Side-chain swaps in a minibinder against a Tox-PL-2 domain-containing protein

Target, a Tox-PL-2 domain-containing protein from Cyanobacteriota (possibly a single domain of it): MTNEGEKISAIQIQQIQAIAKQYDIGTCSQCAAAIKSYLKSQNIQGRHIRVETFSPYGLQGIIYDDGTNQQIATNGFHEGIAINIGVEKVFDNIYNQGKPIDQWFQDLVVIPGNQLNLINKEQF

Starting binder, 72 residues: QPLTRKERRGERDAKAFSEFLRALLASGKSAAEIRREFDAFLANNFAPRSAKLFRLWFETHFPERYARYFLQ

The predicted pose of the binder on its target:
Amino acid sequence: MTNEGEKISAIQIQQIQAIAKQYDIGTCSQCAAAIKSYLKSQNIQGRHIRVETFSPYGLQGIIYDDGTNQQIATNGFHEGIAINIGVEKVFDNIYNQGKPIDQWFQDLVVIPGNQLNLINKEQF
Amino acid sequence: QPLTRKERRGERDAKAFSEFLRALLASGKSAAEIRREFDAFLANNFAPRSAKLFRLWFETHFPERYARYFLQ
């Protein structure tokens, strides 16, 4: 089931986790870029994903994560890297160990009246 | 696209909060009055989760005012 993910090793997953651990809240783009750069150097395929908020009432900017019970963005977006390793999981500065993509997105909460849009920035 | 029921409720809540907050902050009321009315408005008009998120938004975007009213 894991055509692209069958090439990733446990050591490579450990390296992704080590990279992600270096990034605090507010640095999600830098985290995604570092993980993506590493994966490209290893010829491992993945997706650079982004969520963005929008509000017609000027209340955008906040993304809250129910999984960790904390605010993870104040600037209206969050990013991560999705990799197929049995199931598709997202690695970001919040979930260094990876999180199944459906649960990752489901746990993101925005201000009432906001929209949250999922964007594929790049498939590599 | 027409809004869903949840989306329409979120839009009404966002509008109500935005209008209330603007009026409250322009009111010239004391910090104690602002705190009391803000807390009451959130409790009386929104589900607890929405109230938490609106409070978080205010704290994030107006941190000095929030500290004056709620963290003293």
């Amino acid at each position: 089931m894991t055509n692209e993910g069958e090439k990733i090793s446990a050591i490579q997953i450990q390296q992704i986790q080590a990279i992600a651990k270096q990034y605090d809240i507010g640095t999600c783009s830098q985290c995604a870029a570092a993980i993506k750069s590493y994966l490209k150097s290893q010829n491992i395929q993945g997706r650079h994903i982004r969520v963005e908020t929008f509000s017609p009432y000027g209340l955008q900017g906040i993304i809250y994560d129910d999984g960790t019970n904390q605010q993870i963005a104040t600037n209206g977006f969050h990013e991560g890297i999705a990799i197929n390793i049995g199931v598709e999981k997202v690695f970001d500065n919040i979930y260094n160990q990876g999180k199944p993509i459906d649960q990752w997105f489901q746990d993101l909460v925005v201000i009432p009246g906001n929209q949250l849009n999922l964007i594929n920035k790049e498939q590599f | 696209q027409p809004l869903t029921r949840k989306e329409r409720r979120g839009e009404r809540d966002a509008k109500a909060f935005s209008e209330f907050l603007r009026a409250l902050l322009a009111s010239g009321k004391s910090a104690a009055e602002i705190r009391r009315e803000f807390d009451a408005f959130l409790a009386n008009n929104f589900a607890p989760r929405s109230a938490k998120l609106f409070r978080l938004w205010f704290e994030t975007h107006f941190p000095e005012r929030y500290a004056r009213y709620f963290l003293q």

The site consists mostly of loops. One stretch of the target presents Tyr57, Leu59 and Ile62, and another presents Val109, Ile111, Pro112 and Gly113. The target's strand residues Tyr64 and Gln71 and loop residues Asp66 and Thr74 also take part. The binder meets this surface with helices 1 and 3.

All structures and binding effects here are computed predictions, not experimental findings. Each trial is made from the best design so far and compared with it.

Q: Ala14, in binder helix 1, rests against target Tyr57. Is the binder predicted to be worse after A14G?

A: No, it is predicted to bind better, and A14G is carried forward. Gly14 only grazes the target, but binder Ser18 now reaches target Leu59, and binder Leu53 reaches target Tyr64 and Ile111. Removing the methyl group may let the helices settle differently, although some other contacts with target Leu59 are lost.

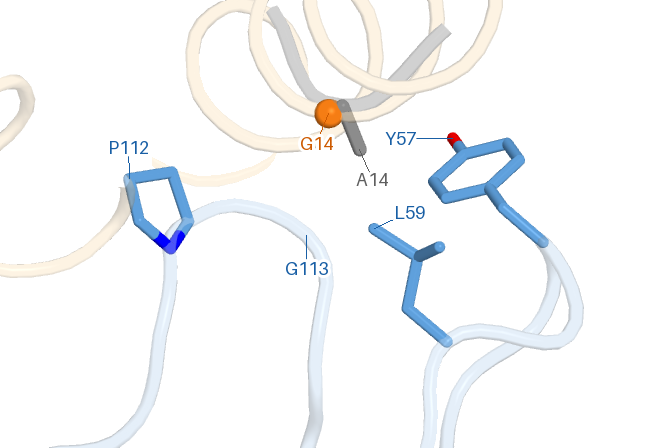
A14G near target Tyr57, Leu59 and Pro112, with the old side chain in gray, the new residue in orange and target residues in blue. Throughout, dashed lines are the polar contacts of just the one model drawn; the text counts only contacts that most of the models share.

Q: Trp57, in binder helix 3, touches target Leu59, Ile62 and Ile111 and hydrogen-bonds to the backbone of target Gln60. Does W57L improve, impair or maintain binding?

A: It is predicted to impair binding greatly. The leucine keeps target Ile62 and Ile111 but loses Leu59 and the hydrogen bond. It is probably too small to span this hydrophobic patch.

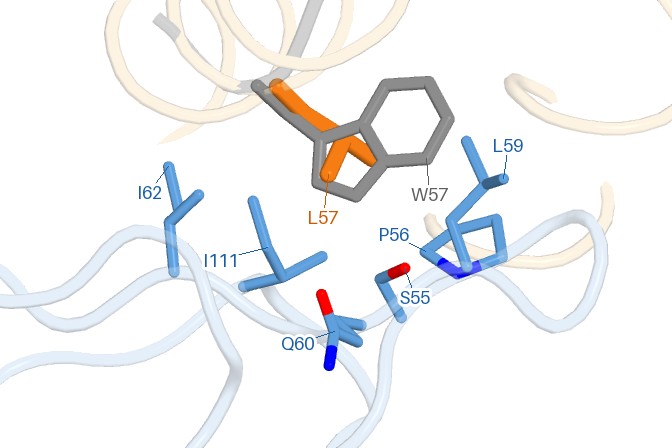
W57L beside target Leu59, Gln60, Ile62 and Ile111.

Q: True or false: W57F, replacing that same tryptophan, makes a weaker binder?

A: True, predicted binding weakens, though less than with leucine. The phenylalanine lies against target Leu59, Gln60 and Ile111, without the hydrogen bond or the Ile62 contact. An aromatic ring seems to replace part of what tryptophan supplies.

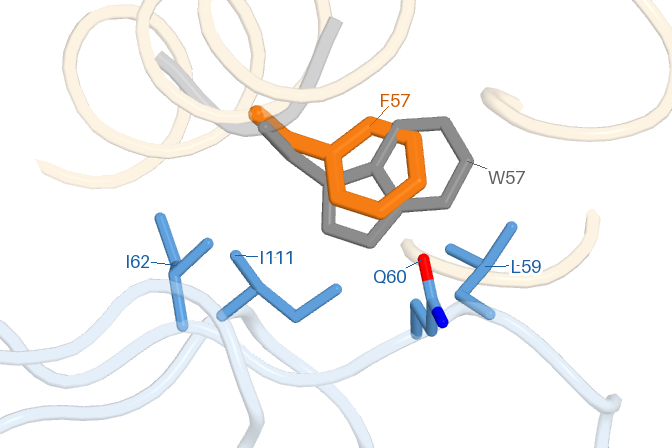
W57F beside target Leu59, Gln60, Ile62 and Ile111.

Q: Binder Gly10, in helix 1, skims target Pro112 and Gly113, while binder Phe54, in helix 3, sits on target Ile111 and Pro112. Is the binder weaker or stronger with G10A/F54I?

A: Much weaker in the prediction, with no reliable bound arrangement. An added methyl may crowd the target loop, or branched isoleucine may fit poorly where a flat ring lay. The trial cannot separate the two.

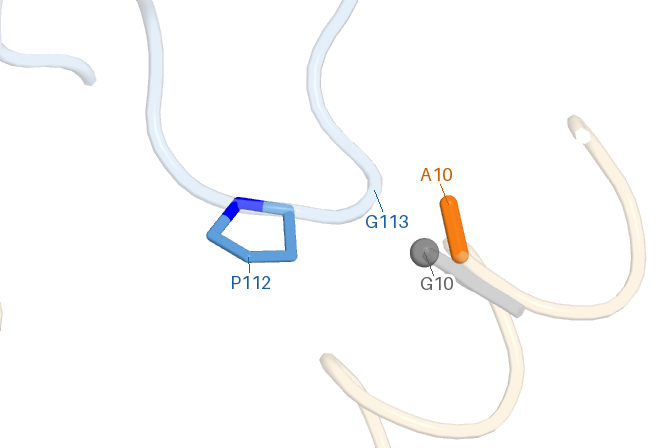
G10A overlaid on the earlier design's pose, near target Pro112 and Gly113.

Q: Binder Asp13, in helix 1, makes only glancing contact with target Pro112. Does D13E strengthen binding?

A: No, predicted binding stays about the same, and the swap is not kept here. Glutamate carries the same charge and is just as peripheral, which probably explains the indifference.

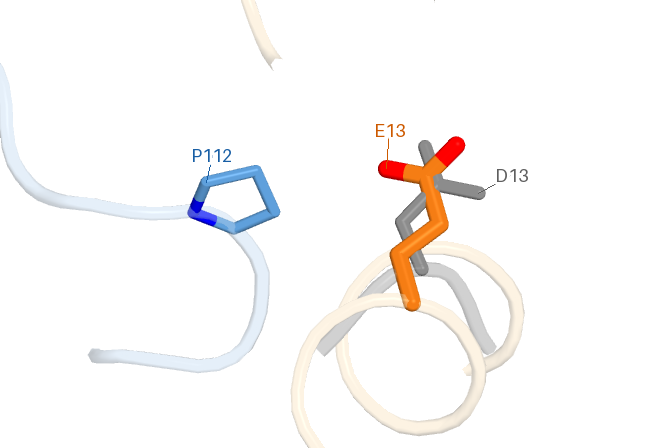
D13E near target Pro112.

Q: Binder Leu53, in helix 3, nestles among target Tyr64, Val109, Ile111 and Pro112. Is the binder worse after L53K?

A: Yes, it is predicted to bind far worse and cannot be placed with confidence. The likely cost is burying a charge among largely nonpolar side chains.

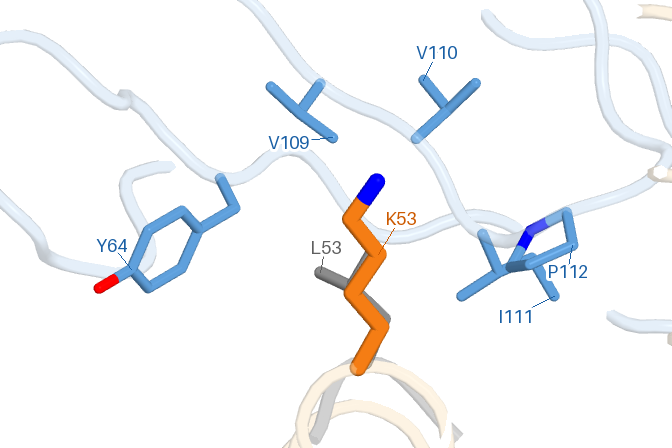
L53K overlaid on the earlier design's pose, among target Tyr64, Val109, Ile111 and Pro112.

Q: Binder Thr60, in helix 3, touches target Ile62 and Thr74 and hydrogen-bonds to target Gln71. Does T60D improve, impair or maintain binding?

A: A large impairment is predicted. Aspartate keeps the hydrogen bond and target Thr74 but loses Ile62, and binder Leu56 parts from target Gln71. Threonine's methyl group probably suits this partly hydrophobic spot better than a carboxylate does.

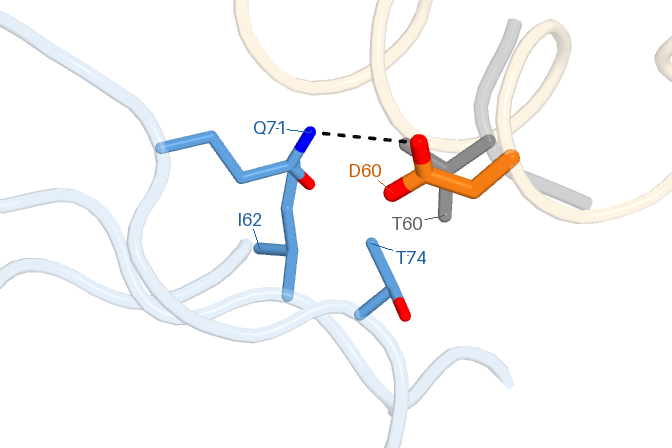
T60D beside target Ile62, Gln71 and Thr74.

Q: In binder helix 3, Arg49 forms a salt bridge with target Asp66 and touches Val109, Ser50 brushes target Pro112, and Phe54 covers target Ile111 and Pro112. True or false: R49W/S50T/F54N weakens binding?

A: True, the modelled binder is far weaker and has no dependable pose. Losing the charge pair or putting a polar amide on a hydrophobic surface could each be responsible.

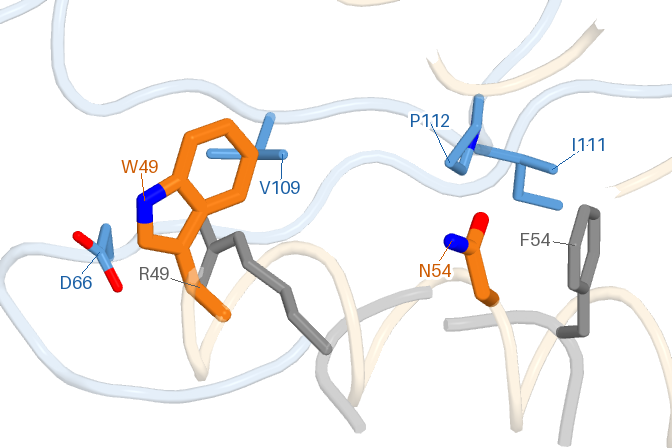
R49W/F54N with target Asp66, Val109, Ile111 and Pro112.

Q: Binder Lys52, in helix 3, lies along target Tyr64 and hydrogen-bonds to it. Binder Asp13 skirts target Pro112, and binder Trp57 spans target Leu59, Ile62 and Ile111. Is the binder weaker or stronger with D13E/K52F/W57F?

A: Stronger, by prediction, and all three swaps are carried forward. Binder Phe52 lies against target Tyr64, binder Phe57 touches target Leu59 and Ile111, and Glu13 stays peripheral. Since D13E alone is neutral and W57F alone is harmful, pairing a ring with target Tyr64 is a plausible source of the gain, though K52F is not tested alone.

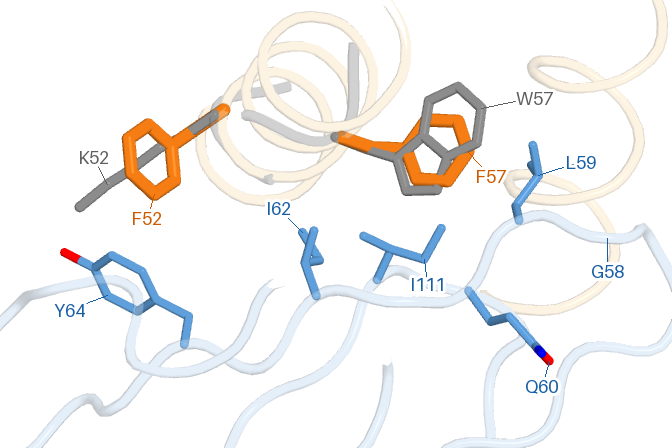
K52F/W57F with target Leu59, Ile62, Tyr64 and Ile111.

Q: Binder Glu11, in helix 1, hardly reaches target Tyr57 and Gly113. Binder Arg49 pairs with target Asp66, and binder Phe54 covers target Ile111 and Pro112. Does E11Y/R49M/F54I strengthen binding?

A: No, computed binding gets much weaker, and no trustworthy complex emerges. The salt bridge and the Phe54 ring are again removed together, so no single swap can be blamed.

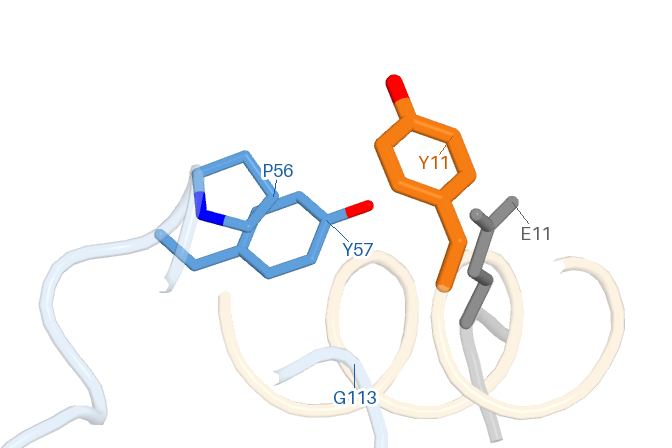
E11Y near target Pro56, Tyr57 and Gly113.

Q: Binder Ser18, in helix 1, touches target Leu59. In helix 3, Thr60 meets target Ile62, Gln71 and Thr74, and His61 hydrogen-bonds to the backbone of target Gln60. Is the binder worse after S18A/T60D/H61R?

A: Yes, it is predicted to be far worse. Ala18 touches target Tyr57 and Leu59, and Arg61 keeps the backbone bond, but Asp60 retains only target Thr74. T60D is the main suspect, given its effect alone.

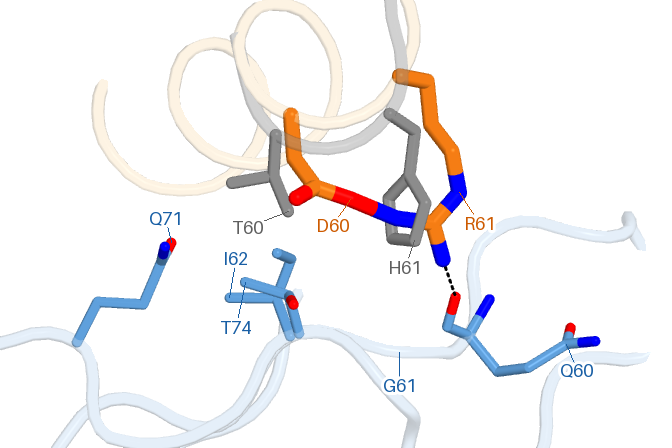
T60D/H61R with target Gln60, Ile62, Gln71 and Thr74.

Q: Binder Arg49 still pairs with target Asp66. Does R49K improve, impair or maintain binding?

A: It is expected to impair binding. Lysine also forms the salt bridge, so the contacts do not explain the drop. Arginine's broad guanidinium group may engage the carboxylate better.

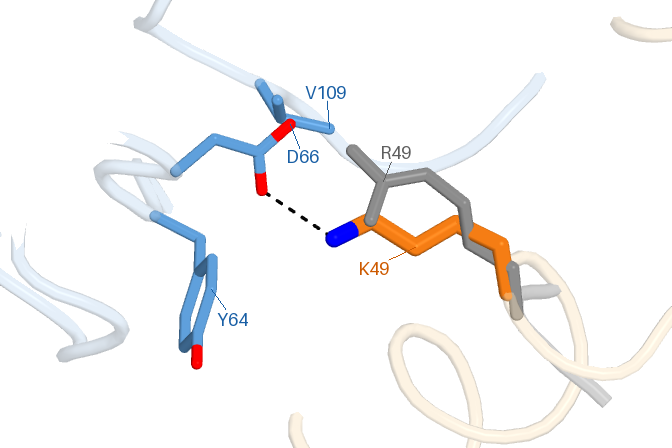
R49K near target Tyr64, Asp66 and Val109.

Q: Binder Glu11 and Gly14 both lie at the fringe of target Tyr57, and binder Phe54 sits on target Ile111 and Pro112. True or false: E11Q/G14N/F54V makes a weaker binder?

A: True, it is predicted to be much weaker, with its placement uncertain. Asparagine may need room that is unavailable at position 14, and valine may leave the loop poorly covered, but neither is isolated.

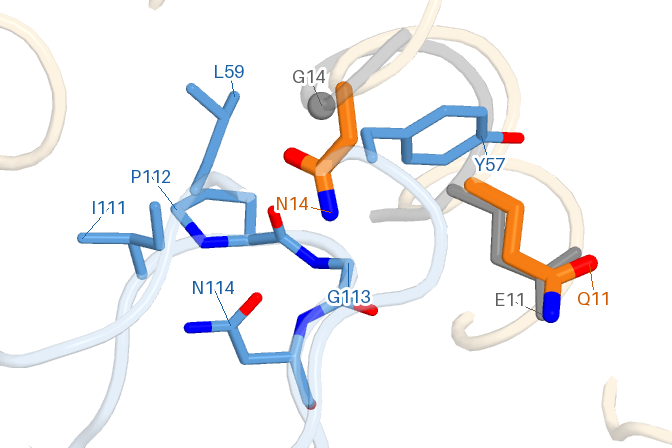
E11Q/G14N overlaid on the earlier design's pose, near target Tyr57, Leu59, Pro112 and Gly113.

Q: Binder Phe17, in helix 1, leans on target Leu59, and binder Leu53 on target Val109, Ile111 and Pro112. Is the binder weaker or stronger with F17Y/L53E?

A: Far weaker as modelled, with no convincing bound structure. Together with L53K, this suggests that position 53 tolerates neither charge, although F17Y may contribute.

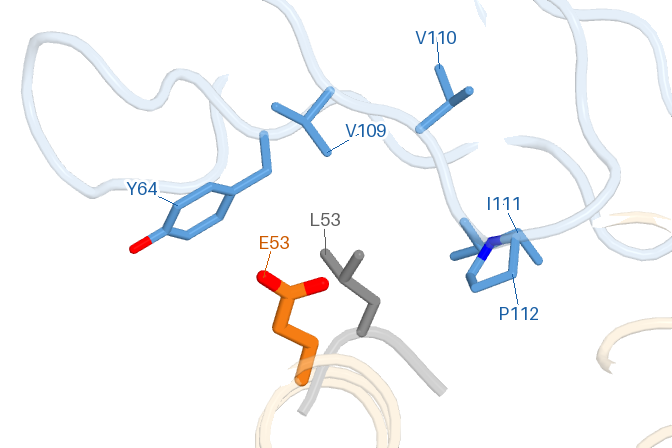
L53E overlaid on the earlier design's pose, among target Val109, Ile111 and Pro112.

Q: Binder Glu13 grazes target Pro112, and binder Phe57 contacts target Leu59 and Ile111. Does E13V/F57T strengthen binding?

A: No, predicted binding falls sharply, and the pose is unresolved. Small, polar threonine probably cannot replace the ring, in keeping with W57L, but valine's poor fit to helices could also matter.

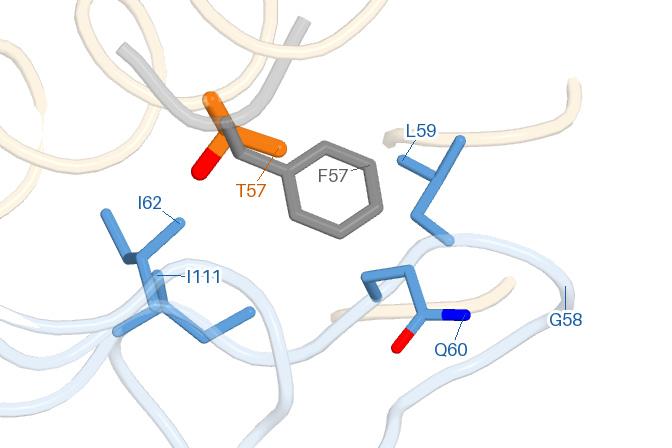
F57T with target Leu59, Ile62 and Ile111.

Q: Binder Phe54 rests on target Ile111 and Pro112. Is the binder worse after F54Y?

A: Yes, it is predicted to bind worse. Tyrosine keeps those contacts and adds a hydrogen bond to the backbone of target Pro112, so the contacts alone give no reason. Stripping water from the hydroxyl may cost more than the bond repays.

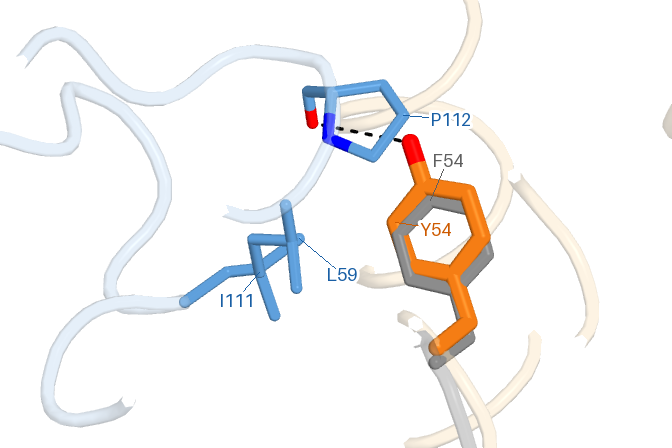
F54Y beside target Leu59, Ile111 and Pro112.

Q: Binder Phe52 lies on target Tyr64, and binder His61 bonds to the backbone of target Gln60. Does F52W/H61Y improve, impair or maintain binding?

A: It is predicted to improve binding, and both swaps are kept. Trp52 stays on target Tyr64. Tyr61 covers target Gly61, Ile62 and Thr74 and hydrogen-bonds to the backbones of Ile62 and Thr74. Binder Ser18 gains a bond to the backbone of target Tyr57, while binder Leu56 leaves target Tyr64. The larger rings may bury more surface, but their separate shares are unknown.

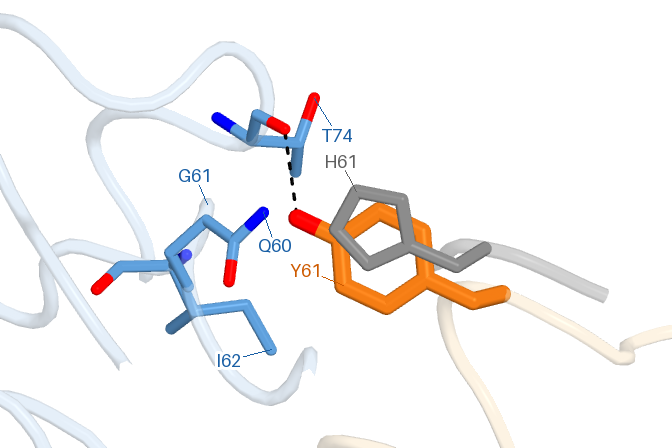
H61Y with target Gln60, Gly61, Ile62 and Thr74.

Q: Binder Glu11 now touches and hydrogen-bonds to target Tyr57, and binder Leu56, in helix 3, contacts target Ile62. True or false: E11K/L56F weakens binding?

A: True, predicted binding is far weaker, without a credible pose. The charge reversal may disrupt the bond to target Tyr57, or phenylalanine may be too bulky at position 56.

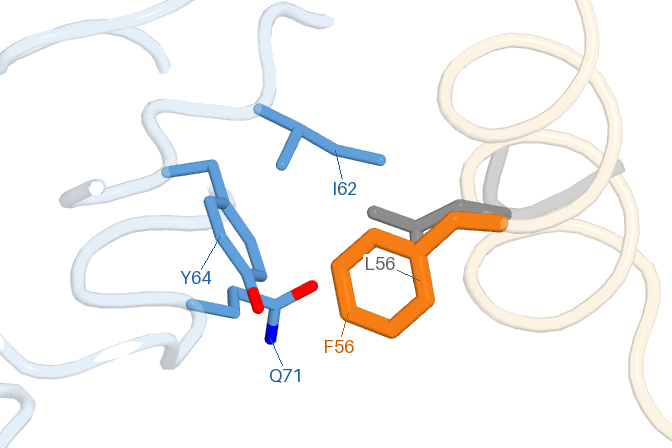
L56F near target Ile62, Tyr64 and Gln71.

The best design overall carries D13E/A14G/K52W/W57F/H61Y. It is predicted to bind far better than the start, and its interface is modelled with confidence.

Final binder: QPLTRKERRGEREGKAFSEFLRALLASGKSAAEIRREFDAFLANNFAPRSAWLFRLFFETYFPERYARYFLQ

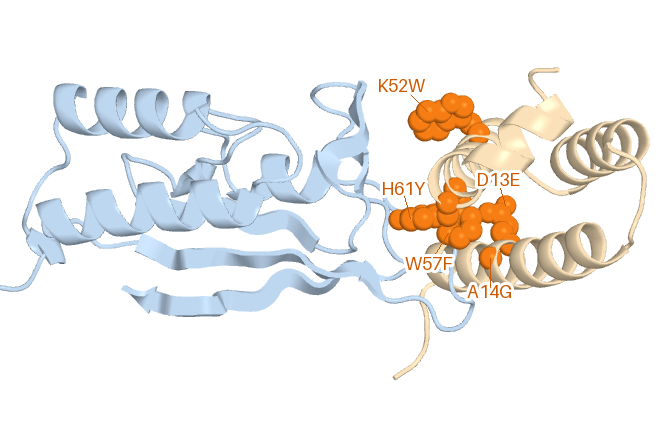
The whole final complex, with the target in pale blue, the binder in pale orange and side chains that differ from the start as orange spheres.

The predictions favor a hydrophobic face on binder helix 3: Leu53 and Phe54 against the target loop around Ile111 and Pro112, and an aromatic ring at 57 over target Leu59 and Ile111. Tryptophan beats phenylalanine there in a direct comparison, although the best design has phenylalanine. Around this core, they favor Arg49 opposite target Asp66, Thr60 between target Ile62 and Gln71, and glycine at 14 in helix 1. They also favor designs with an aromatic residue at 52 on target Tyr64 and tyrosine at 61 near target Thr74, both tested only in combinations.

The predictions disfavor charge at binder position 53, aspartate at 60, smaller nonaromatic side chains at 57, and even the conservative swaps R49K and F54Y. Keeping a salt bridge or adding a hydrogen bond does not by itself ensure better predicted binding.